# Side-chain preferences of a minibinder against a Gigaspora LAGLIDADG endonuclease

The surface that the binder covers on this LAGLIDADG endonuclease from Gigaspora consists of largely nonpolar strands, their adjoining loops and nearby helices bearing glutamates. The binder, a chain of 65 residues, lies across it with its second and third helices.

Target sequence: MSVNNAMMPLQGYIVWRSLATSTYEDITLEFVKNHLGLYYIKYMETFVIFTIPNVGEILNIRDGSTVTPNCFILFRREVRLCISSIGLRIGRTALSRHMSNIWQDLRINEPNLVDLFREVANNAARTFNDQRLRIRLIDGSHL

Starting binder sequence: SLKEQARKVLEQIEALAPKASPQYKNKIPDSRILFVQMQGMTKKRHLLLVLKTFQEVLAELRADQ

Here is the predicted structure of the unmutated complex.
């Protein structure tokens, strides 16, 4: 179980609120920004810190892909990790539908956050391509 | 450790709190709350985010004079 911070409502504001419907229940998730500029995902009385992954973490995603995830996929993955850390299970299809709407709202209301995801996704893609080019050069010099 | 480094920065933040301008007053209790949350964190990027956040708050308070 994630750390429970129910004793401390962060003094901040709701950036967005999403109703996610699972097969069995409606779930309210809130995206909260505090006075320090930090983001949390709130479910009931639980707050989970929400941060942007670093390039190393993105490059270590093991899904068999030959490309790195785009910025929206990275955002959705981080939301899923936060939700999973509090023990909630939301169907992949239901989450994807709501995440697209939330992402569009964030592009308007929190453009700096969207830009940070875009930047790290681009940096990861460049690093990945540079590594592939180096491997080809080394392999071609053998024998 | 990163938690000990953050504790030291938080102590400096709290020492400057009595003279802080009103625009910074909410950041000080939020910094203490964030330090409490930090004690349960295990991911290095979360620990580094807390430390960086504290260093930025301290820099703002020092510039506020």
């Amino acid at each position: 179980m994630s750390v429970n911070n129910a004793m401390m409502p962060l003094q901040g504001y709701i950036v967005w609120r999403s109703l996610a419907t699972s097969t069995y229940e409606d779930i309210t998730l809130e995206f909260v920004k505090n006075h320090l500029g930090l983001y949390y995902i709130k479910y009931m009385e639980t707050f989970v810190i929400f941060t942007i992954p670093n390039v190393g973490e993105i490059l270590n995603i093991r899904d068999g892909s030959t490309v790195t995830p785009n910025c929206f996929i990275l955002f959705r993955r981080e939301v899923r990790l936060c939700i999973s850390s509090i023990g909630l299970r939301i169907g992949r299809t239901a989450l994807s539908r709501h995440m697209s709407n939330i992402w569009q709202d964030l592009r308007i209301n929190e453009p700096n956050l969207v830009d940070l995801f875009r930047e790290v996704a681009n940096n990861a893609a460049r690093t990945f391509n540079d590594q592939r080019l180096r491997i080809r050069l080394i392999d071609g010099s053998h024998l | 450790s990163l938690k000990e480094q953050a504790r030291k920065v938080l102590e400096q933040i709290e020492a400057l709190a009595p003279k802080a301008s009103p625009q910074y007053k909410n950041k000080i209790p939020d910094s203490r709350i964030l330090f409490v949350q930090m004690q349960g964190m295990t991911k290095k990027r979360h620990l580094l985010l807390v430390l960086k956040t504290f260093q930025e708050v301290l820099a703002e308070l020092r510039a506020d004079q």

At the outset, the binder's second helix meets target Met8, His35, Leu36, Leu38 and Tyr40, while its third runs from target Leu36 past Ile49 and Thr51 to Glu57 and Glu78. All structures and effects described here are computed predictions, with nothing measured in a laboratory.

## 1. Variant Ser31Phe/Arg45Lys

Binder Ser31 only grazes target Leu36, whereas binder Arg45 hydrogen-bonds to the backbone of target Thr51 and forms salt bridges with Glu57 and Glu78. With both swaps, the modelled interface deteriorates sharply, and no reliable pose emerges. Lysine keeps the charge but may be unable to span these partners as arginine's broad guanidinium group does; the bulky phenylalanine could also interfere.

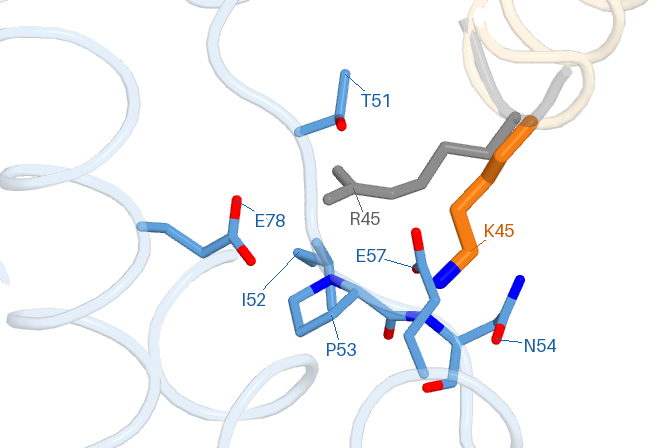
Arg45Lys overlaid on the earlier pose, with the old side chain gray, the new one orange and target residues, including Thr51, Glu57 and Glu78, blue. Throughout, dashed lines are the polar contacts of just the one model drawn; the text counts only contacts that most of the models share.

## 2. Variant His46Asp/Leu49Lys

In the binder's third helix, His46 rests on target Ile49, and Leu49 on target Leu38 and Thr51. The modelled interface improves, and both swaps are kept. The new residues preserve that packing, Asp46 adds a hydrogen bond to target Thr51, and binder Arg45 gains contact with target Ile52. Aspartate plausibly suits the threonine hydroxyl while lysine's hydrocarbon stem stands in for leucine, though their contributions cannot be separated.

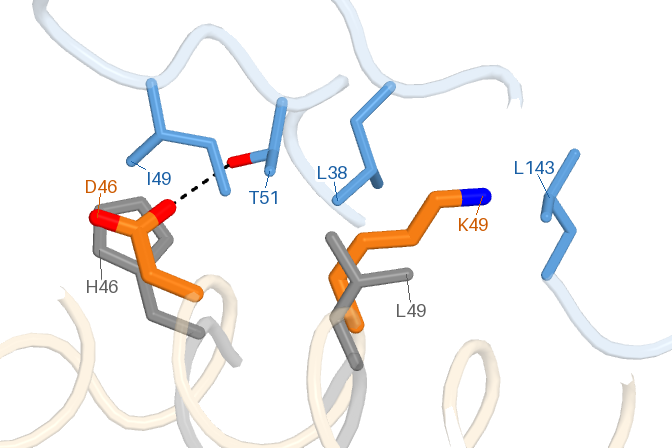
His46Asp and Leu49Lys beside target Leu38, Ile49 and Thr51.

## 3. Variant Gln5Glu/Pro29Ala/Ile33Val

Binder Gln5, in the first helix, and Pro29 and Ile33, in the second, have no lasting contact with the target. Replacing them improves the modelled interface, making this the best design so far. Of the new residues only Val33 brushes the target, at Leu10, but binder Asn26 and Asp30 gain hydrogen bonds to target His35. Removing a proline may let the second helix settle more regularly, although that swap is not tested alone.

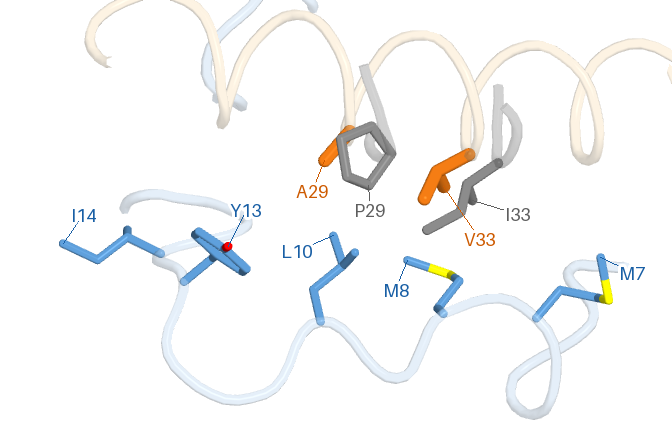
Pro29Ala and Ile33Val with target Met8, Leu10 and Ile14.

## 4. Variant Asp46Glu/Val57Phe

Binder Asp46 touches target Ile49 and bonds to Thr51; further along the third helix, binder Val57 scarcely reaches target Leu36. Here the modelled interface deteriorates. Phe57 lies against target Leu36, but Glu46 loses the hydrogen bond, suggesting that the longer acid misplaces its carboxylate.

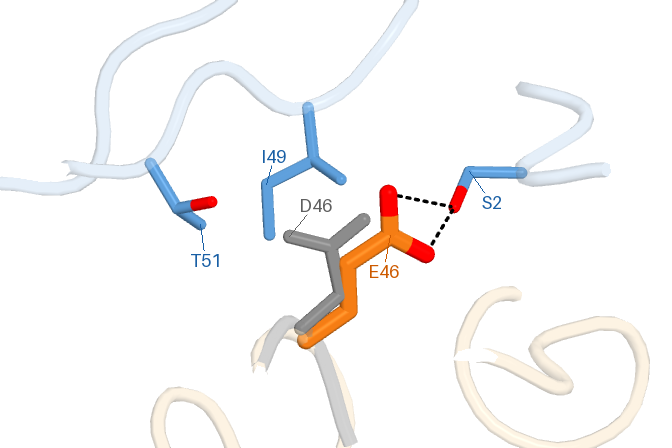
Asp46Glu next to target Ile49 and Thr51.

## 5. Variant Gln37Ala/Lys49Phe

Gln37, in the binder's second helix, leans on and hydrogen-bonds to target Tyr40, while binder Lys49 covers target Leu38 and Thr51. A large deterioration of the modelled interface follows. Phe49 keeps the same partners, but Ala37 has no steady contact. Leaving the tyrosine uncovered is a likely cost, though the new ring may also fit poorly.

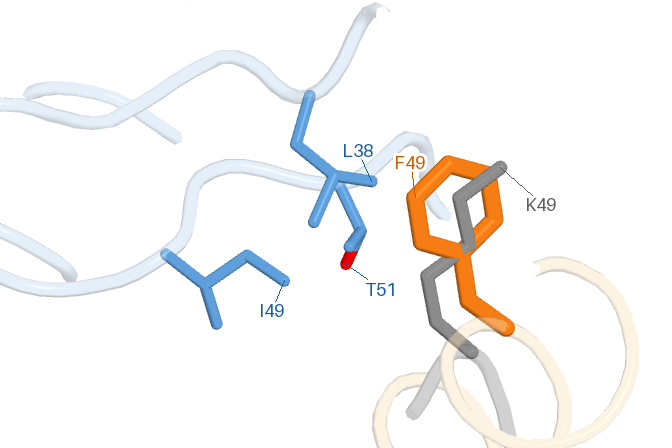
Lys49Phe with target Leu38, Ile49 and Thr51.

## 6. Variant Leu34Glu/Met41Lys

Binder Leu34 sits against target Leu36 and Leu38, and Met41, in a binder loop, against target Ile49. The modelled interface deteriorates severely, leaving the binder's placement uncertain. Both swaps put charges opposite nonpolar side chains, where little would probably repay the cost of shedding water.

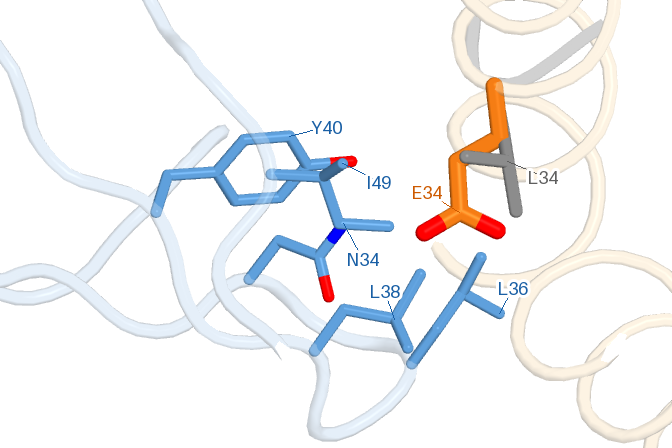
Leu34Glu overlaid on the earlier pose, near target Leu36, Leu38 and Tyr40.

## 7. Variant Asp30Gln/Gln37Glu

From the second helix, binder Asp30 contacts target Asn34 and Leu36 and hydrogen-bonds to the side chain and backbone of His35. Binder Gln37 bonds to target Tyr40. These swaps make the modelled interface deteriorate greatly, with no dependable pose. The target's His35 loop may need a short carboxylate, or an acid may be unwelcome beside its Tyr40.

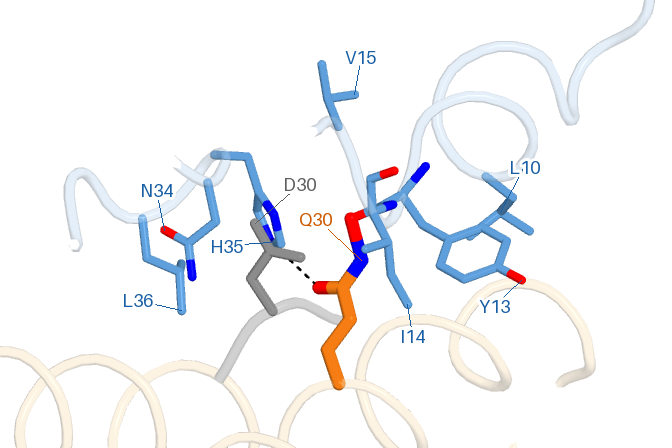
Asp30Gln with target Asn34, His35 and Leu36.

## 8. Variant Ala29Lys/Lys43Val/Thr53Ile

Binder Ala29 has no regular partner, the loop residue Lys43 skims target Glu78, and binder Thr53 lies on target Leu36 and Leu38. The modelled interface deteriorates markedly. Without a trustworthy pose, the contacts cannot explain why; crowding by isoleucine and a disturbed binder loop are both possible.

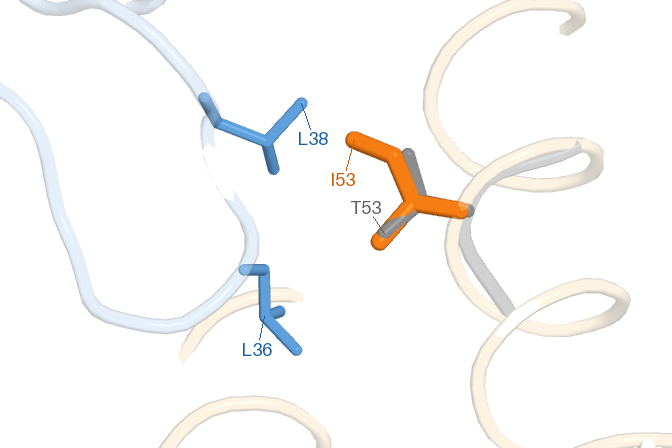
Thr53Ile overlaid on the earlier pose, beside target Leu36 and Leu38.

## 9. Variant Met41Ala/Arg45Phe

Binder Met41 covers target Ile49, and binder Arg45 follows the target loop from Thr51 to Pro53 while pairing with Glu57 and Glu78. After the swaps, the modelled interface deteriorates steeply and the pose is unresolved. Phenylalanine cannot form salt bridges and alanine offers little packing, so either may contribute.

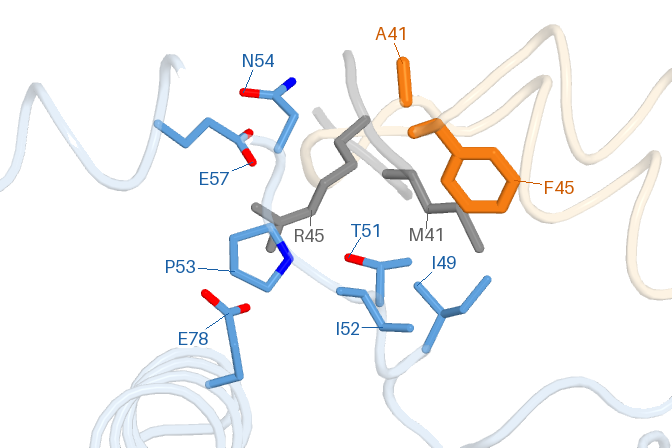
Met41Ala and Arg45Phe with target Ile49, Pro53, Glu57 and Glu78.

## 10. Variant Asp30Arg/Ser31Ala

Binder Asp30 bonds to target His35, while its neighbour Ser31 lightly touches target Leu36. The modelled interface deteriorates heavily, and the binder cannot be placed with confidence. A long cation is presumably a poor substitute for a compact hydrogen-bond acceptor, though the alanine's share is unknown.

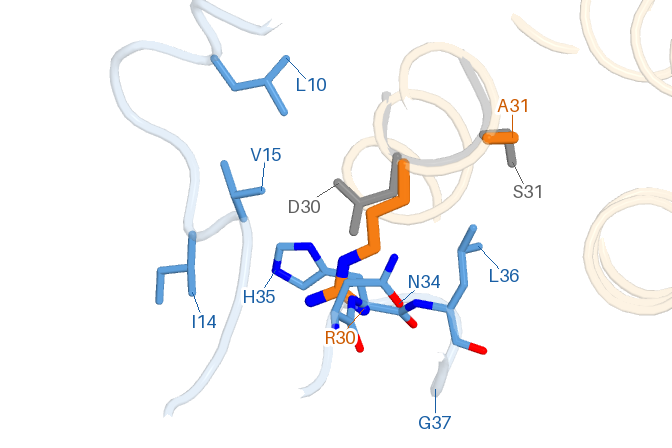
Asp30Arg and Ser31Ala overlaid on the earlier pose, near target Asn34, His35 and Leu36.

## 11. Variant Lys27Leu/Arg45Asn

Lys27, in the binder's second helix, lies along target His35 and Leu36, and binder Arg45 engages the target glutamates. The result is a severe deterioration of the modelled interface, without a settled pose. Asparagine probably lacks the reach and charge to replace arginine, and the leucine may add to the loss.

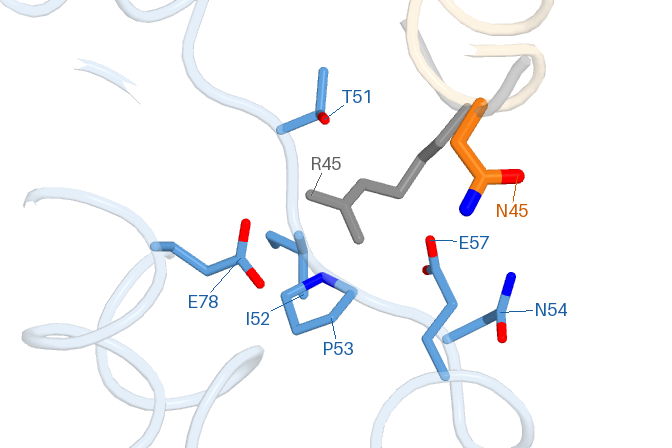
Arg45Asn overlaid on the earlier pose, with target Thr51, Glu57 and Glu78.

## 12. Variant Val33Ile/Val36Glu/Arg62Lys

Binder Val33 brushes target Leu10, while binder Val36 and Arg62 make no consistent contact. The modelled interface is essentially unchanged, and the swaps are not retained. Ile33 now meets target Ile14 and Glu36 meets target Met8, so extra contact at this edge seems to bring no net benefit.

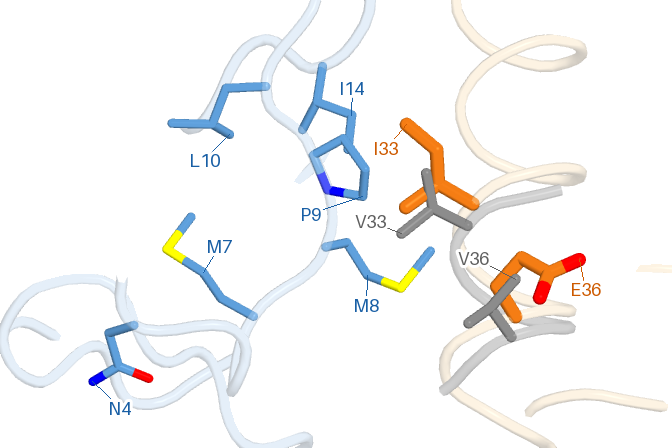
Val33Ile and Val36Glu near target Met8, Leu10 and Ile14.

## 13. Variant Ser31Thr/Leu34Tyr

Binder Ser31 sits at the fringe of target Leu36, and binder Leu34 contacts both that leucine and target Leu38. With these larger residues, the modelled interface deteriorates. Thr31 touches target Leu36, and Tyr34 keeps both leucines, reaches target Tyr40 and hydrogen-bonds to target Asn34. However, binder Gln37 loses target Tyr40, and binder Asn26 loses its bond to target His35. The added bulk appears to gain contacts at its neighbours' expense.

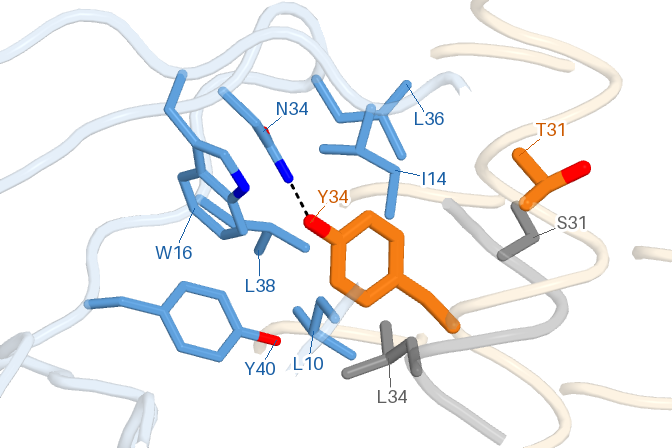
Ser31Thr and Leu34Tyr with target Asn34, Leu36, Leu38 and Tyr40.

## 14. Variant Val33Ile/Arg45Leu

Binder Val33 has only marginal contact with target Leu10, whereas binder Arg45 bridges target Glu57 and Glu78. The modelled interface deteriorates drastically and yields no credible pose. Because Val33Ile is tolerated in variant 12, the likelier cause is leucine's inability to supply arginine's polar interactions.

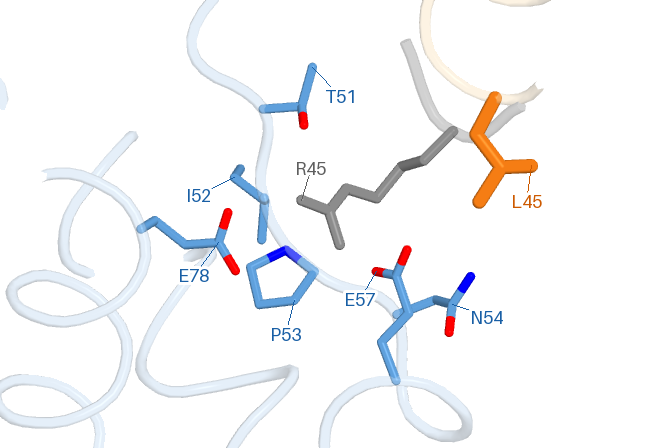
Arg45Leu with target Thr51, Pro53, Glu57 and Glu78.

## 15. Variant Gln37Lys/Arg45Glu/Lys49Arg

Binder Gln37 faces target Tyr40, Arg45 the target glutamates, and Lys49 target Leu38 and Thr51. Under this combination the modelled interface deteriorates greatly, leaving the arrangement in doubt. Repulsion between Glu45 and the target's acids is a reasonable explanation, but the other swaps may matter too.

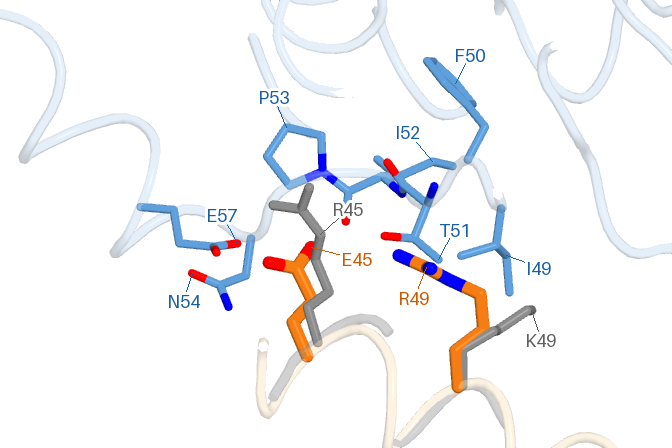
Arg45Glu and Lys49Arg overlaid on the earlier pose, near target Ile49, Thr51 and Glu57.

## 16. Variant Asp30Asn/Val36Thr/Val50Ile

Binder Asp30 holds the target's His35 loop, while binder Val36 and Val50 lack stable contacts. The modelled interface deteriorates sharply, with no reliable placement. Asparagine nearly matches aspartate in shape, which hints that the charge matters, although the accompanying swaps could disturb the binder's helices.

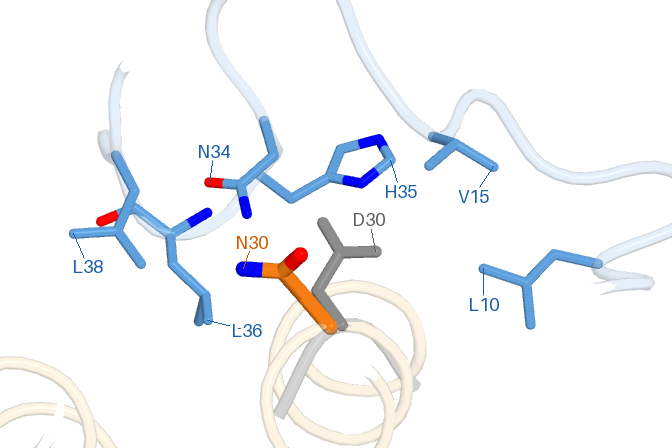
Asp30Asn overlaid on the earlier pose, beside target Asn34, His35 and Leu36.

## 17. Variant Lys27Tyr/Ala29Phe/Asp30Thr

Binder Lys27 and Asp30 both touch target His35 and Leu36; binder Ala29 has no steady partner. The modelled interface suffers a large deterioration, and the pose is indeterminate. Loss of the aspartate would fit the other results at position 30, though the aromatic rings may also be responsible.

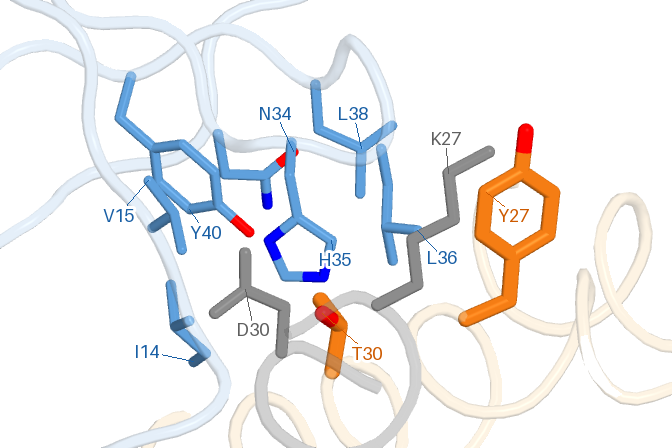
Lys27Tyr and Asp30Thr with target Asn34, His35 and Leu36.

## 18. Variant Leu10Phe/Gln37Leu

The binder's own Leu10, in its first helix, makes no sustained target contact, while its Gln37 hydrogen-bonds to target Tyr40. The modelled interface improves, and both swaps pass into the best design so far. Leu37 rests on the tyrosine without that bond, suggesting that nonpolar cover of the ring suffices. Phe10 stays off the target but might help through the binder's internal packing.

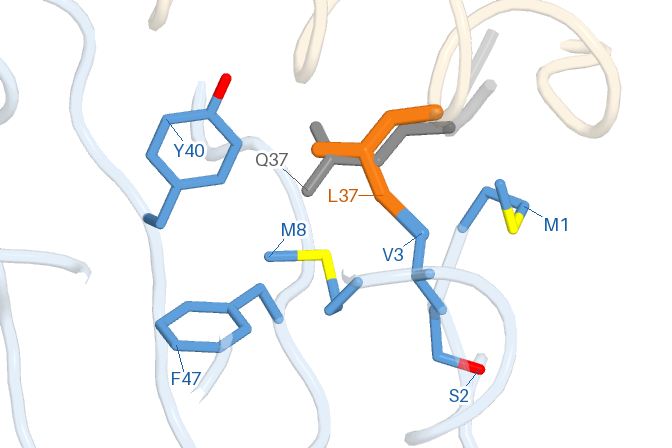
Gln37Leu near target Met8, Tyr40 and Phe47.

## 19. Variant Lys27Leu/Leu37Asn

Binder Lys27 lies across target His35 and Leu36, and binder Leu37 on target Tyr40. Exchanging both makes the modelled interface deteriorate severely. Leu27 retains only target Leu36, Asn37 leaves the tyrosine and merely grazes target Leu10, and binder Thr53 loses target Leu38. Like alanine, asparagine may cover the ring poorly, though the swap at position 27 could share the blame.

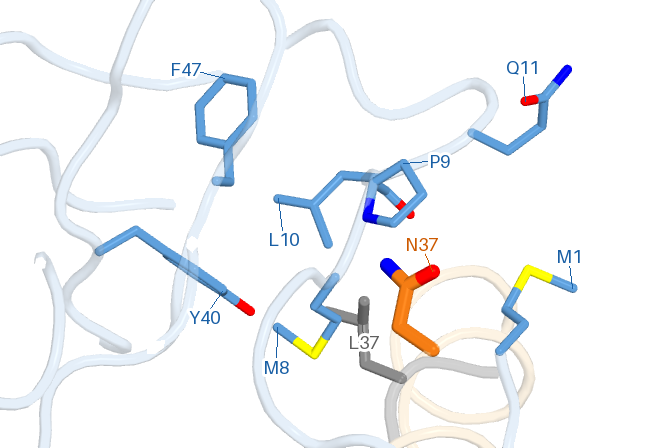
Leu37Asn with target Met8, Leu10 and Tyr40.

## What the target wants from a binder

The best design overall is variant 18, which carries Gln5Glu/Leu10Phe/Pro29Ala/Ile33Val/Gln37Leu/His46Asp/Leu49Lys. Its modelled interface is confidently predicted and greatly improved over the start.

Final binder sequence: SLKEEARKVFEQIEALAPKASPQYKNKIADSRVLFVLMQGMTKKRDLLKVLKTFQEVLAELRADQ

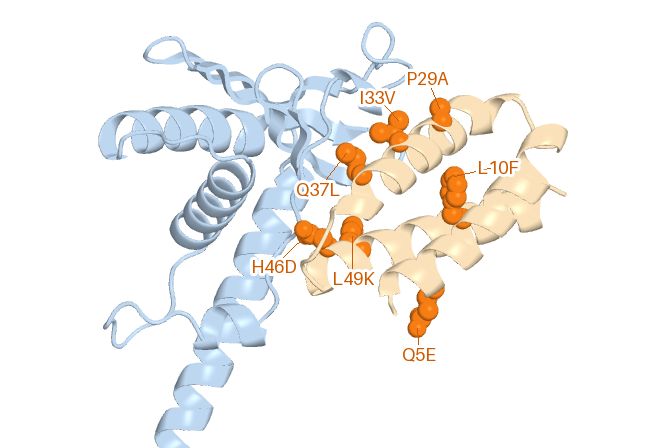
The final complex, with the target pale blue, the binder pale orange and side chains that differ from the start as orange spheres.

The predictions favor a charged anchor on either side of a nonpolar centre. Binder Asp30 hydrogen-bonds to target His35 and, in the final model, Trp16, while binder Arg45 links target Thr51, Glu57 and Glu78. Every variant replacing either fares far worse, even with asparagine at 30 or lysine at 45, although each also carries other swaps.

Between these anchors, the models prefer moderately sized side chains: Leu34 on target Leu38, Leu37 on target Tyr40, Met41 on target Ile49, and Thr53 on target Leu36 and Leu38. Binder Asp46 and Lys49 are favored together around target Thr51. In the second helix, the preferred combination keeps Asn26 and Lys27 against target His35, has alanine in place of proline at 29, and sets Val33 against target Met8 and Trp16.

On the same evidence from combined swaps, the predictions argue against charges at binder positions 34 and 41, a bulky ring at 34, short side chains at 37 and a longer acid at 46. Above all, they favor leaving Asp30 and Arg45 in place.